Let's begin with an isoleucine. It sits on a loop of our target, the beta subunit of an archaeal proteasome, and side chains from our starting nanobody gather around it.

Here is the target: MEDVKKGTTTVAIVCKDAVVLATDRRASMGYLVAHKNVKKVYQIDDYIGATVAGSVGDIQSLIGSLKAEVNLYKMKNGAKMSTRSLATLTSHILHGQRYYPLIAWLVVAGFDDKPVAYSIDPIGGVNEDKAISTGSGSLVAYGVLESMYKDDMGWEEGAFVAIKAIKAAIERDLATGNGITMAVIDKDGYRELSDDEIVGLMNQN

And here is the starting binder: QLQLVESGGGLVQAGGSMRLSCAASRNIADFIVGWHRQAPGKQRELVAKIILKRLYYADSVKGRFTISRDNTKNTVYLQMNSLKVEDTAVYYCAALDYEEMRLYWGQGTQVTVSS

Structure prediction before any mutation:
């Protein structure tokens, strides 16, 4: 009943002038699909987004705290918090949250003066990387990322790679499914793609 | 159920080397694995981890320590070179099960670096 499965597949791909975040939409309870349209990508600030794998309850509290800290930082310092600083803060917050057996795995990604992505996993540490996957389907997604990722991809090519990685995980991981959510972050800010845009990217020749 | 048992700790002189081993009770080839340490009076800190084929190190040990794994033996290693007194700590093996989203810890092994 309260044991909603934390299954998920997330992908972050650092492209030439943007970072792409993509996730599935499924929440499971055992082998049953509990929810078909679960939000797993969040805008944190104008130029920063996050993907989340883990409990929905802990996730909402964490996202709220990150948004609050970013806004407090702006008020106090007169400048936006960098993506790296937010990733570090996120790691500190996750280390301090010891209630329940819930484990959260985040990617914090954004556009400072260039696109960047950071993985914050339950073992610890903040790891910058150009192609990241998290969640129960991430081993499958990494297979695709390792074969298809190239330095200096345009964001549309990176989005296609992310779609392929998520689709591969959908086919192999019971807890991954129900479509793809995608956001792109570049010099103009954070934008979530429409379903039509995602379909268009899948159909590129 | 997964059990992790560390070994290889002990007393070593500064500048010396030591290798820690972490034996797993079953196959952990698909797990994220890592080493943490806890010095007296300090919080536990990540030393190194392996995610698939990617290796990550704390800044304080980069260039001196090497994490590795032998999946045929279900064992994770930490090779520690150029040891310093500040490396003195209890070292813990950790493994994360992707499918269950469960983190397992060993009981730790003491490393003491004398000047």
């Amino acid at each position: 009943m309260e044991d909603v499965k934390k299954g998920t597949t997330t992908v972050a791909i650092v492209c030439k002038d943007a970072v792409v975040l993509a996730t599935d939409r499924r929440a499971s309870m055992g082998y049953l699909v509990a929810h078909k349209n679960v939000k797993k990508v969040y805008q944190i600030d104008d130029y920063i987004g996050a993907t989340v794998a883990g409990s929905v309850g802990d996730i909402q509290s964490l996202i709220g705290s990150l948004k609050a800290e970013v806004n407090l930082y702006k008020m106090k310092n007169g400048a936006k918090m960098s993506t790296r600083s937010l990733a570090t803060l996120t790691s500190h917050i996750l280390h301090g949250q010891r209630y329940y057996p819930l484990i959260a795995w985040l990617v914090v990604a954004g556009f400072d003066d260039k696109p960047v992505a950071y993985s914050i996993d339950p073992i610890g540490g903040v790891n910058e990387d150009k192609a990241i996957s998290t969640g129960s389907g991430s081993l499958v997604a990494y297979g695709v990322l390792e074969s298809m990722y190239k330095d200096d991809m345009g964001w549309e090519e990176g989005a296609f790679v992310a779609i392929k990685a998520i689709k591969a995980a959908i086919e192999r991981d019971l807890a991954t499914g129900n479509g793809i959510t995608m956001a792109v972050i570049d010099k103009d800010g954070y934008r979530e793609l429409s379903d039509d845009e995602i379909v268009g990217l899948m159909n590129q020749n | 159920q997964l059990q992790l048992v560390e070994s290889g700790g002990g007393l070593v002189q500064a500048g010396g080397s030591m290798r820690l081993s972490c034996a797993a009770s079953r196959n952990i080839a698909d797990f994220i694995v890592g080493w943490h340490r806890q010095a007296p009076g300090k919080q536990r800190e990540l030393v190194a981890k392996i995610i698939l084929k990617r290796l990550y190190y704390a800044d304080s040990v980069k260039g001196r320590f090497t994490i590795s794994r032998d999946n045929t033996k279900n064992t994770v290693y930490l090779q520690m070179n150029s040891l310093k007194v500040e490396d003195t700590a209890v070292y813990y093996c950790a493994a994360l099960d992707y499918e269950e989203m469960r983190l397992y810890w060993g009981q730790g092994t003491q490393v003491t670096v004398s000047s």

We number each chain sequentially, without an antibody scheme, which makes that isoleucine the target's Ile123. The binder's Ile32, His36, Lys49, Leu96 and Leu103 all touch it. The target also offers greasy surface at Trp105, Leu139 and Tyr142, and negative charge at Asp121 and Asp129.

Every structure and every change in binding here is computed, with nothing measured at the bench. We compare each mutant with the best design so far, which we call the reference.

## Position 51 in CDR2

We start with I51F, which is predicted to boost binding greatly. The binder's isoleucine only grazes the target's Asp121, whereas phenylalanine lies against the target's Trp105 and Tyr142. The larger ring probably fills space between these aromatic side chains that isoleucine cannot span. Nearby, the binder's Arg54 also comes to rest on Tyr142. This mutant becomes the reference.

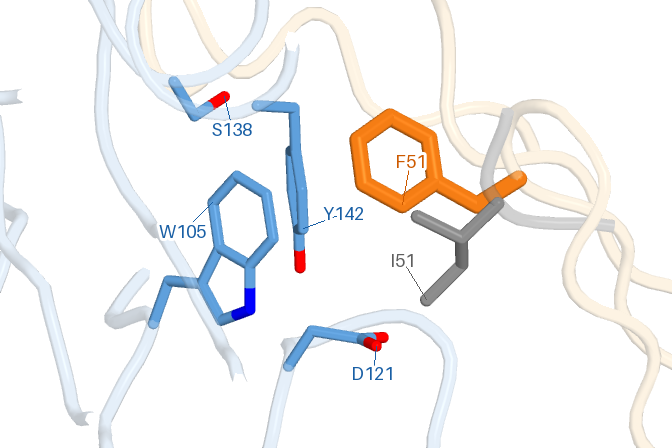
Here is I51F, with the old side chain gray, the new one orange, and the target's Trp105, Asp121, Ser138 and Tyr142 blue. Only one of the repeated predictions is pictured each time, with dashes for its possible hydrogen bonds; a bond that most other predictions lack is treated as absent in the text.

## Position 96 in CDR3

With L96F, the prediction is a boost in binding. Leucine already touches the target's Pro122 and Ile123, and phenylalanine keeps both while reaching the target's Ile103 and Trp105. The likely benefit is that a broader side chain buries more of this hydrophobic patch. We carry the swap forward.

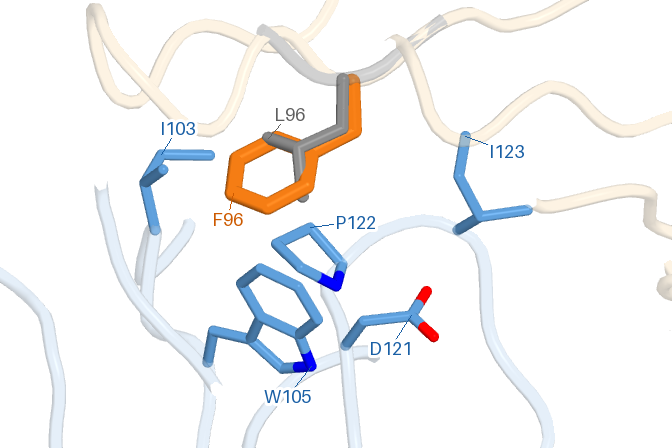
L96F is shown with the target's Ile103, Trp105, Pro122 and Ile123.

## Position 32 in CDR1

The swap I32K is predicted to diminish binding sharply. Isoleucine nestles against the target's Trp105, Asp121 and Ile123. Lysine gains a salt bridge to Asp121 but gives up the tryptophan. Presumably the new ion pair cannot repay the lost packing and the cost of stripping water from a charge in greasy surroundings. We keep Ile32.

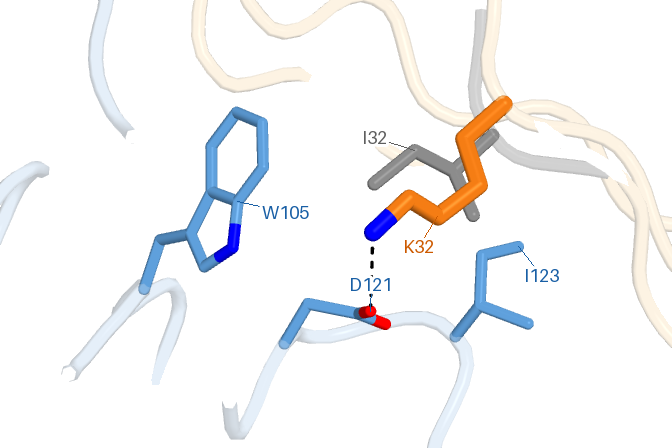
I32K appears beside the target's Trp105, Asp121 and Ile123.

## Position 99 in CDR3

Next comes E99H, and predicted binding stays about level. Glutamate and histidine alike merely brush the target's Ser136, so there seems to be little interaction to lose or gain. The reference stands.

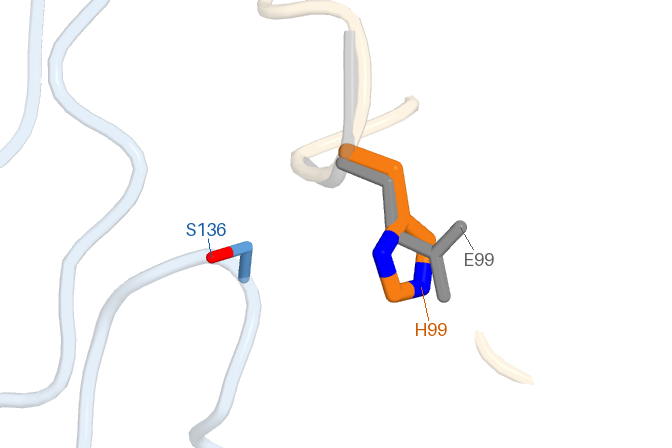
We see E99H near the target's Ser136.

## Positions 49, 94 and 102

This mutant combines K49Y in CDR2 with A94W and R102H in CDR3, and it is predicted to diminish binding severely. In the reference, the binder's Lys49 forms a salt bridge with the target's Asp121 and hydrogen bonds to its Asn127 and Gly124 backbone. The binder's Ala94 and Arg102 hardly reach the target.

The mutant cannot be placed reliably, so we have no new contacts to read. Losing the lysine's network could explain the result, but so could crowding from the tryptophan. We keep none of these swaps.

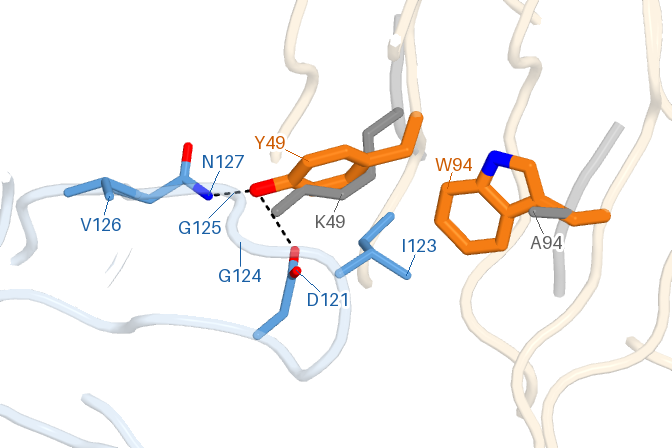
K49Y and A94W are drawn with target loop residues including Asp121, Ile123, Gly124 and Asn127.

## Position 103 in CDR3

Modelled binding diminishes with L103Y. The binder's leucine fits against the target's Ile103, Pro122 and Ile123, while tyrosine holds only the proline. Its longer, polar-tipped ring appears to suit this nonpolar corner poorly, and contacts gained elsewhere do not compensate. Leucine stays.

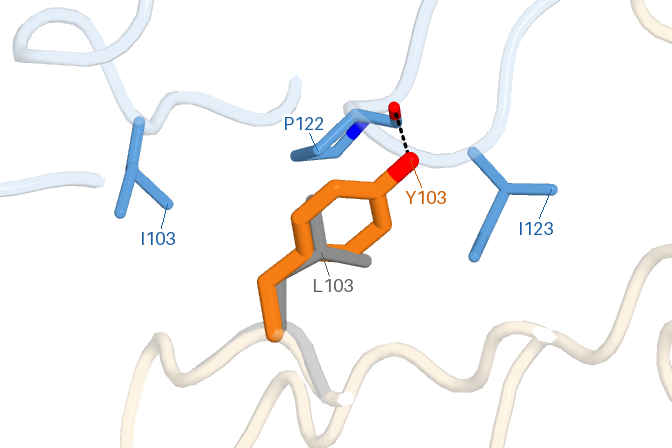
L103Y is shown against the target's Ile103, Pro122 and Ile123.

## Positions 32, 54 and 98

Together, I32L, R54L and Y98S are predicted to diminish binding. The binder's Leu32 keeps the partners isoleucine had. Its Leu54, however, loses arginine's salt bridge to the target's Asp129 and contact with Tyr142. Its Ser98 trades packing against the target's Trp105 for a backbone hydrogen bond to Ser136, and its Leu103 slips off the target's Pro122 and Ile123. Any of these losses might matter, and we stay with the reference.

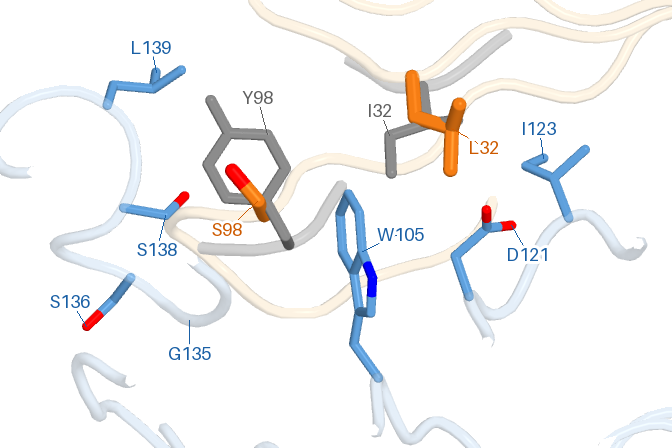
I32L and Y98S appear with target residues including Trp105, Asp121, Ile123 and Ser136.

## Positions 49, 52 and 99

Now take K49V, L52S and E99S, for which computed binding is greatly diminished. No dependable arrangement of the complex emerges, so we reason from the reference. Valine cannot make lysine's polar bonds, and serine is a poor substitute for leucine against the target's Leu139. Both mutants lacking the binder's Lys49 fare badly, which points to that residue, although neither isolates it. The reference is unchanged.

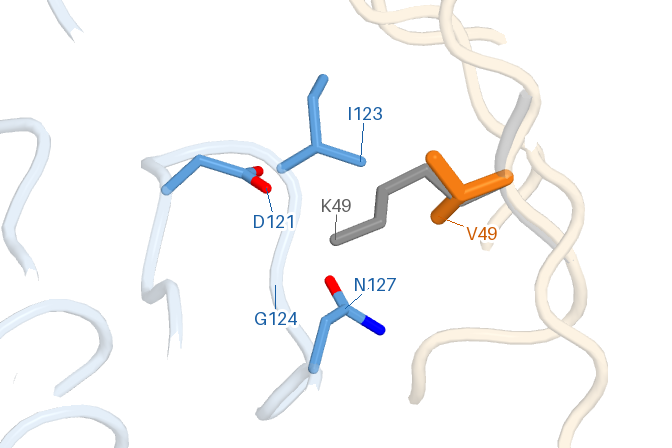
K49V is laid onto the earlier design's pose, beside the target's Asp121, Ile123, Gly124 and Asn127.

## Position 100 in CDR3

Reversing a charge with E100R leaves predicted binding essentially where it was. Neither side chain makes lasting contact with the target, which probably explains the indifference. We keep glutamate.

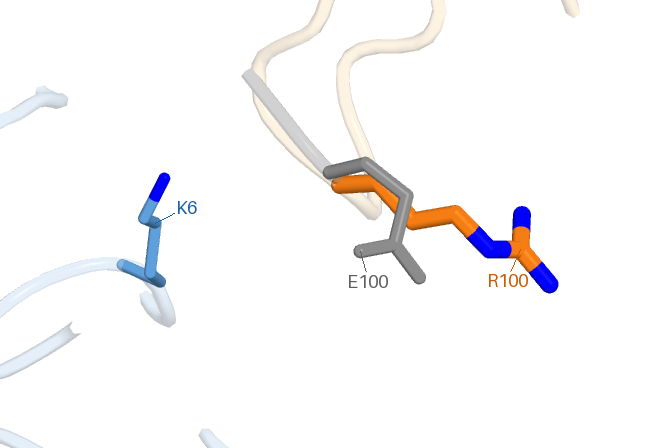
E100R is drawn with the target's Lys6.

## Positions 32, 98 and 100

The combination of I32M, Y98P and E100F makes no appreciable difference to predicted binding. Methionine preserves isoleucine's contacts, proline touches the target's Trp105 and Leu139, and phenylalanine reaches its Asp3 and Lys5. The binder's Glu99 also gains a salt bridge to that lysine, while its Leu103 loses the target's Ile123. Gains and losses may cancel, or the added contacts may be worth little. We leave this mutant behind.

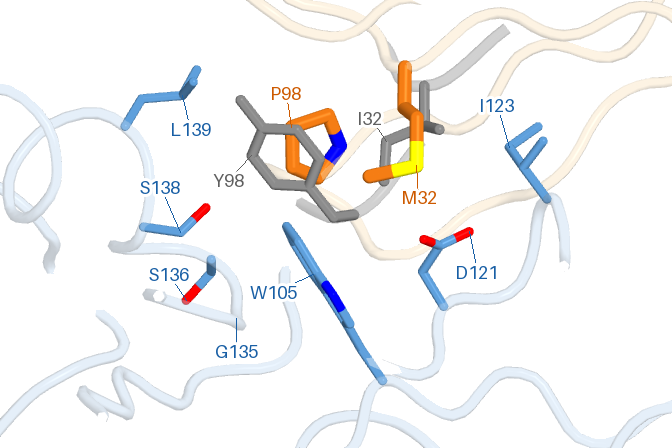
Y98P and I32M are shown with target residues including Trp105, Asp121, Ile123 and Leu139.

## Positions 96, 98 and 102

Within CDR3, F96M, Y98E and R102L are predicted to diminish binding steeply. Methionine keeps most of phenylalanine's partners but misses the target's Ile103, and the new leucine finds no stable partner. Glutamate hydrogen bonds to the target's Ser138 and Gly135 backbone, yet puts a charge against its Trp105. Thinner packing and a partly buried charge are both plausible causes, and we cannot separate them. The reference holds.

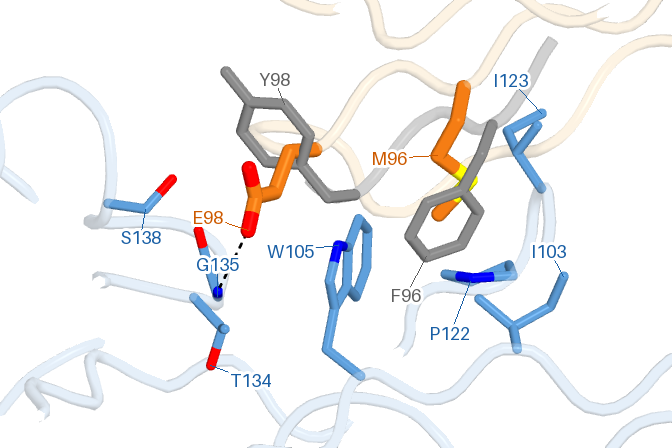
Y98E and F96M appear among target residues including Ile103, Trp105, Gly135 and Ser138.

## Positions 98, 99 and 102

Also within CDR3, Y98P, E99Q and R102Y are predicted to boost binding. Proline rests on the target's Trp105 as tyrosine did, glutamine still only skims its Ser136, and the new tyrosine has no settled contact. Elsewhere, the binder's Phe51 gains the target's Leu139.

These contacts do not really explain the gain. Proline might stiffen the loop helpfully, but it also appears in a mutant with no net change, so we cannot credit it alone. All three swaps enter the reference.

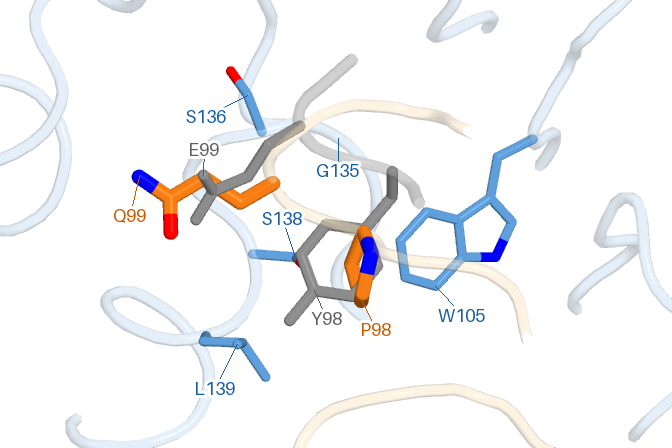
Y98P and E99Q are drawn with target residues including Trp105, Ser136 and Leu139.

## Lysine at position 52

Against this reference, L52K has little effect on modelled binding. The CDR2 leucine now leans on the target's Tyr142, whereas lysine only grazes that residue and Leu139. The binder's Arg54 also loses a salt bridge to the target's Glu146. Neither contact seems decisive, and we retain leucine.

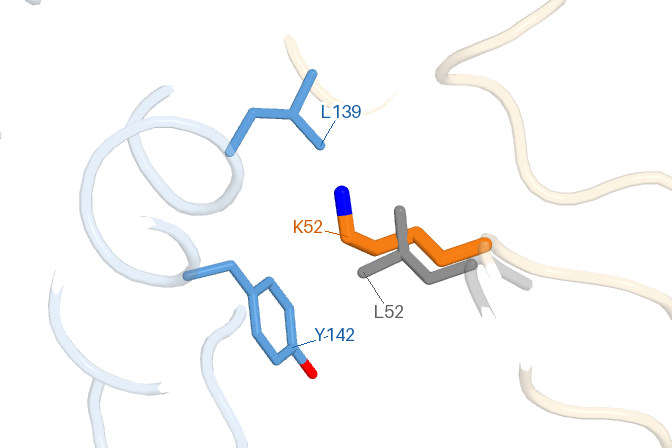
We see L52K beside the target's Leu139 and Tyr142.

## Phenylalanine at position 52

What about L52F? Predicted binding is again much the same. Phenylalanine settles against the target's Leu139 in place of Tyr142, while the binder's neighbouring Phe51 loses the target's Trp105. The extra bulk appears to rearrange the packing without improving it, so leucine remains.

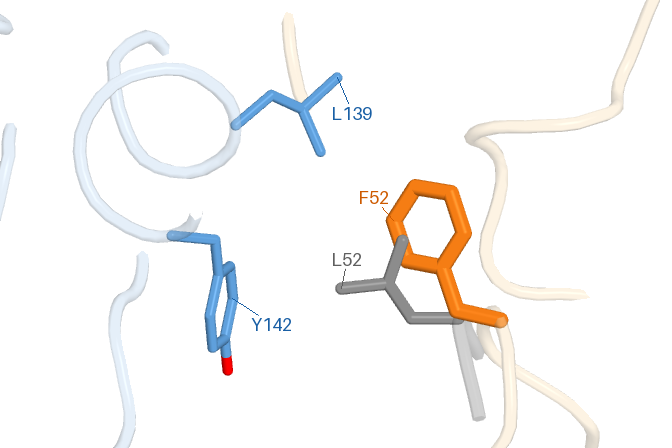
L52F is shown with the target's Leu139 and Tyr142.

## Position 54 in CDR2

With R54Y, computed binding holds roughly steady. Arginine forms salt bridges with the target's Asp129 and Glu146 and hydrogen bonds to its Ala131 backbone. Tyrosine touches Asp129 and hydrogen bonds to it, while the binder's Lys53 takes over the bridge to Glu146. That handover may offset the loss of arginine. We keep the reference.

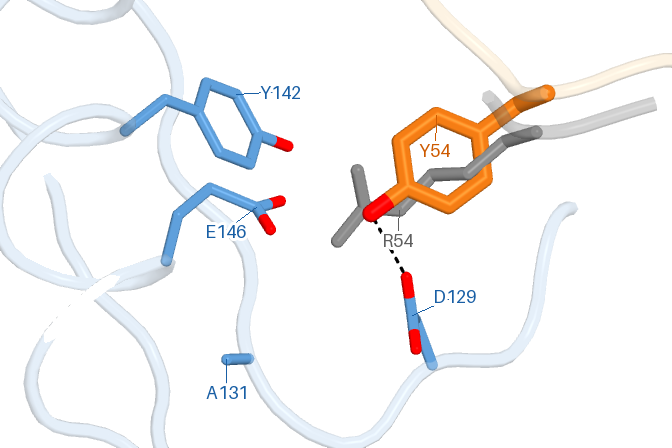
R54Y appears with the target's Asp129, Ala131, Tyr142 and Glu146.

## What this target wants

The best design of the series carries I51F, L96F, Y98P, E99Q and R102Y. It is predicted to bind far better than the start, with a confidently modelled interface.

Here is its sequence: QLQLVESGGGLVQAGGSMRLSCAASRNIADFIVGWHRQAPGKQRELVAKIFLKRLYYADSVKGRFTISRDNTKNTVYLQMNSLKVEDTAVYYCAAFDPQEMYLYWGQGTQVTVSS

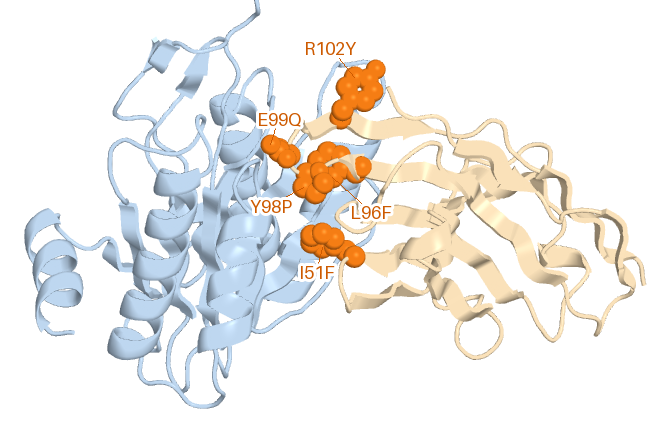
The whole final complex shows the target in pale blue and the binder in pale orange, with side chains that differ from the start as orange spheres.

So what do the predictions favor? Above all, they favor hydrophobic cover over the target's Trp105 and Ile123. Phenylalanines at binder positions 51 and 96 each help on their own. Around them, the preference is for a nonpolar chain at 32 and leucine over tyrosine at 103, with proline at 98 doing well alongside Gln99 and Tyr102.

They also favor keeping polar partners for the target's loops. The binder's Lys49 pairs with the target's Asp121, and its His36, never varied here, hydrogen bonds to the Ile123 backbone. At binder position 54, either arginine or tyrosine can engage the target's Asp129. Binder positions 52, 99 and 100 look more forgiving.

The predictions argue against lysine at 32 and, less directly because those swaps come in groups, against glutamate at 98 or replacing Lys49. On this surface, a new salt bridge or hydrogen bond seems a poor trade when it disturbs the packing around Trp105 and Ile123.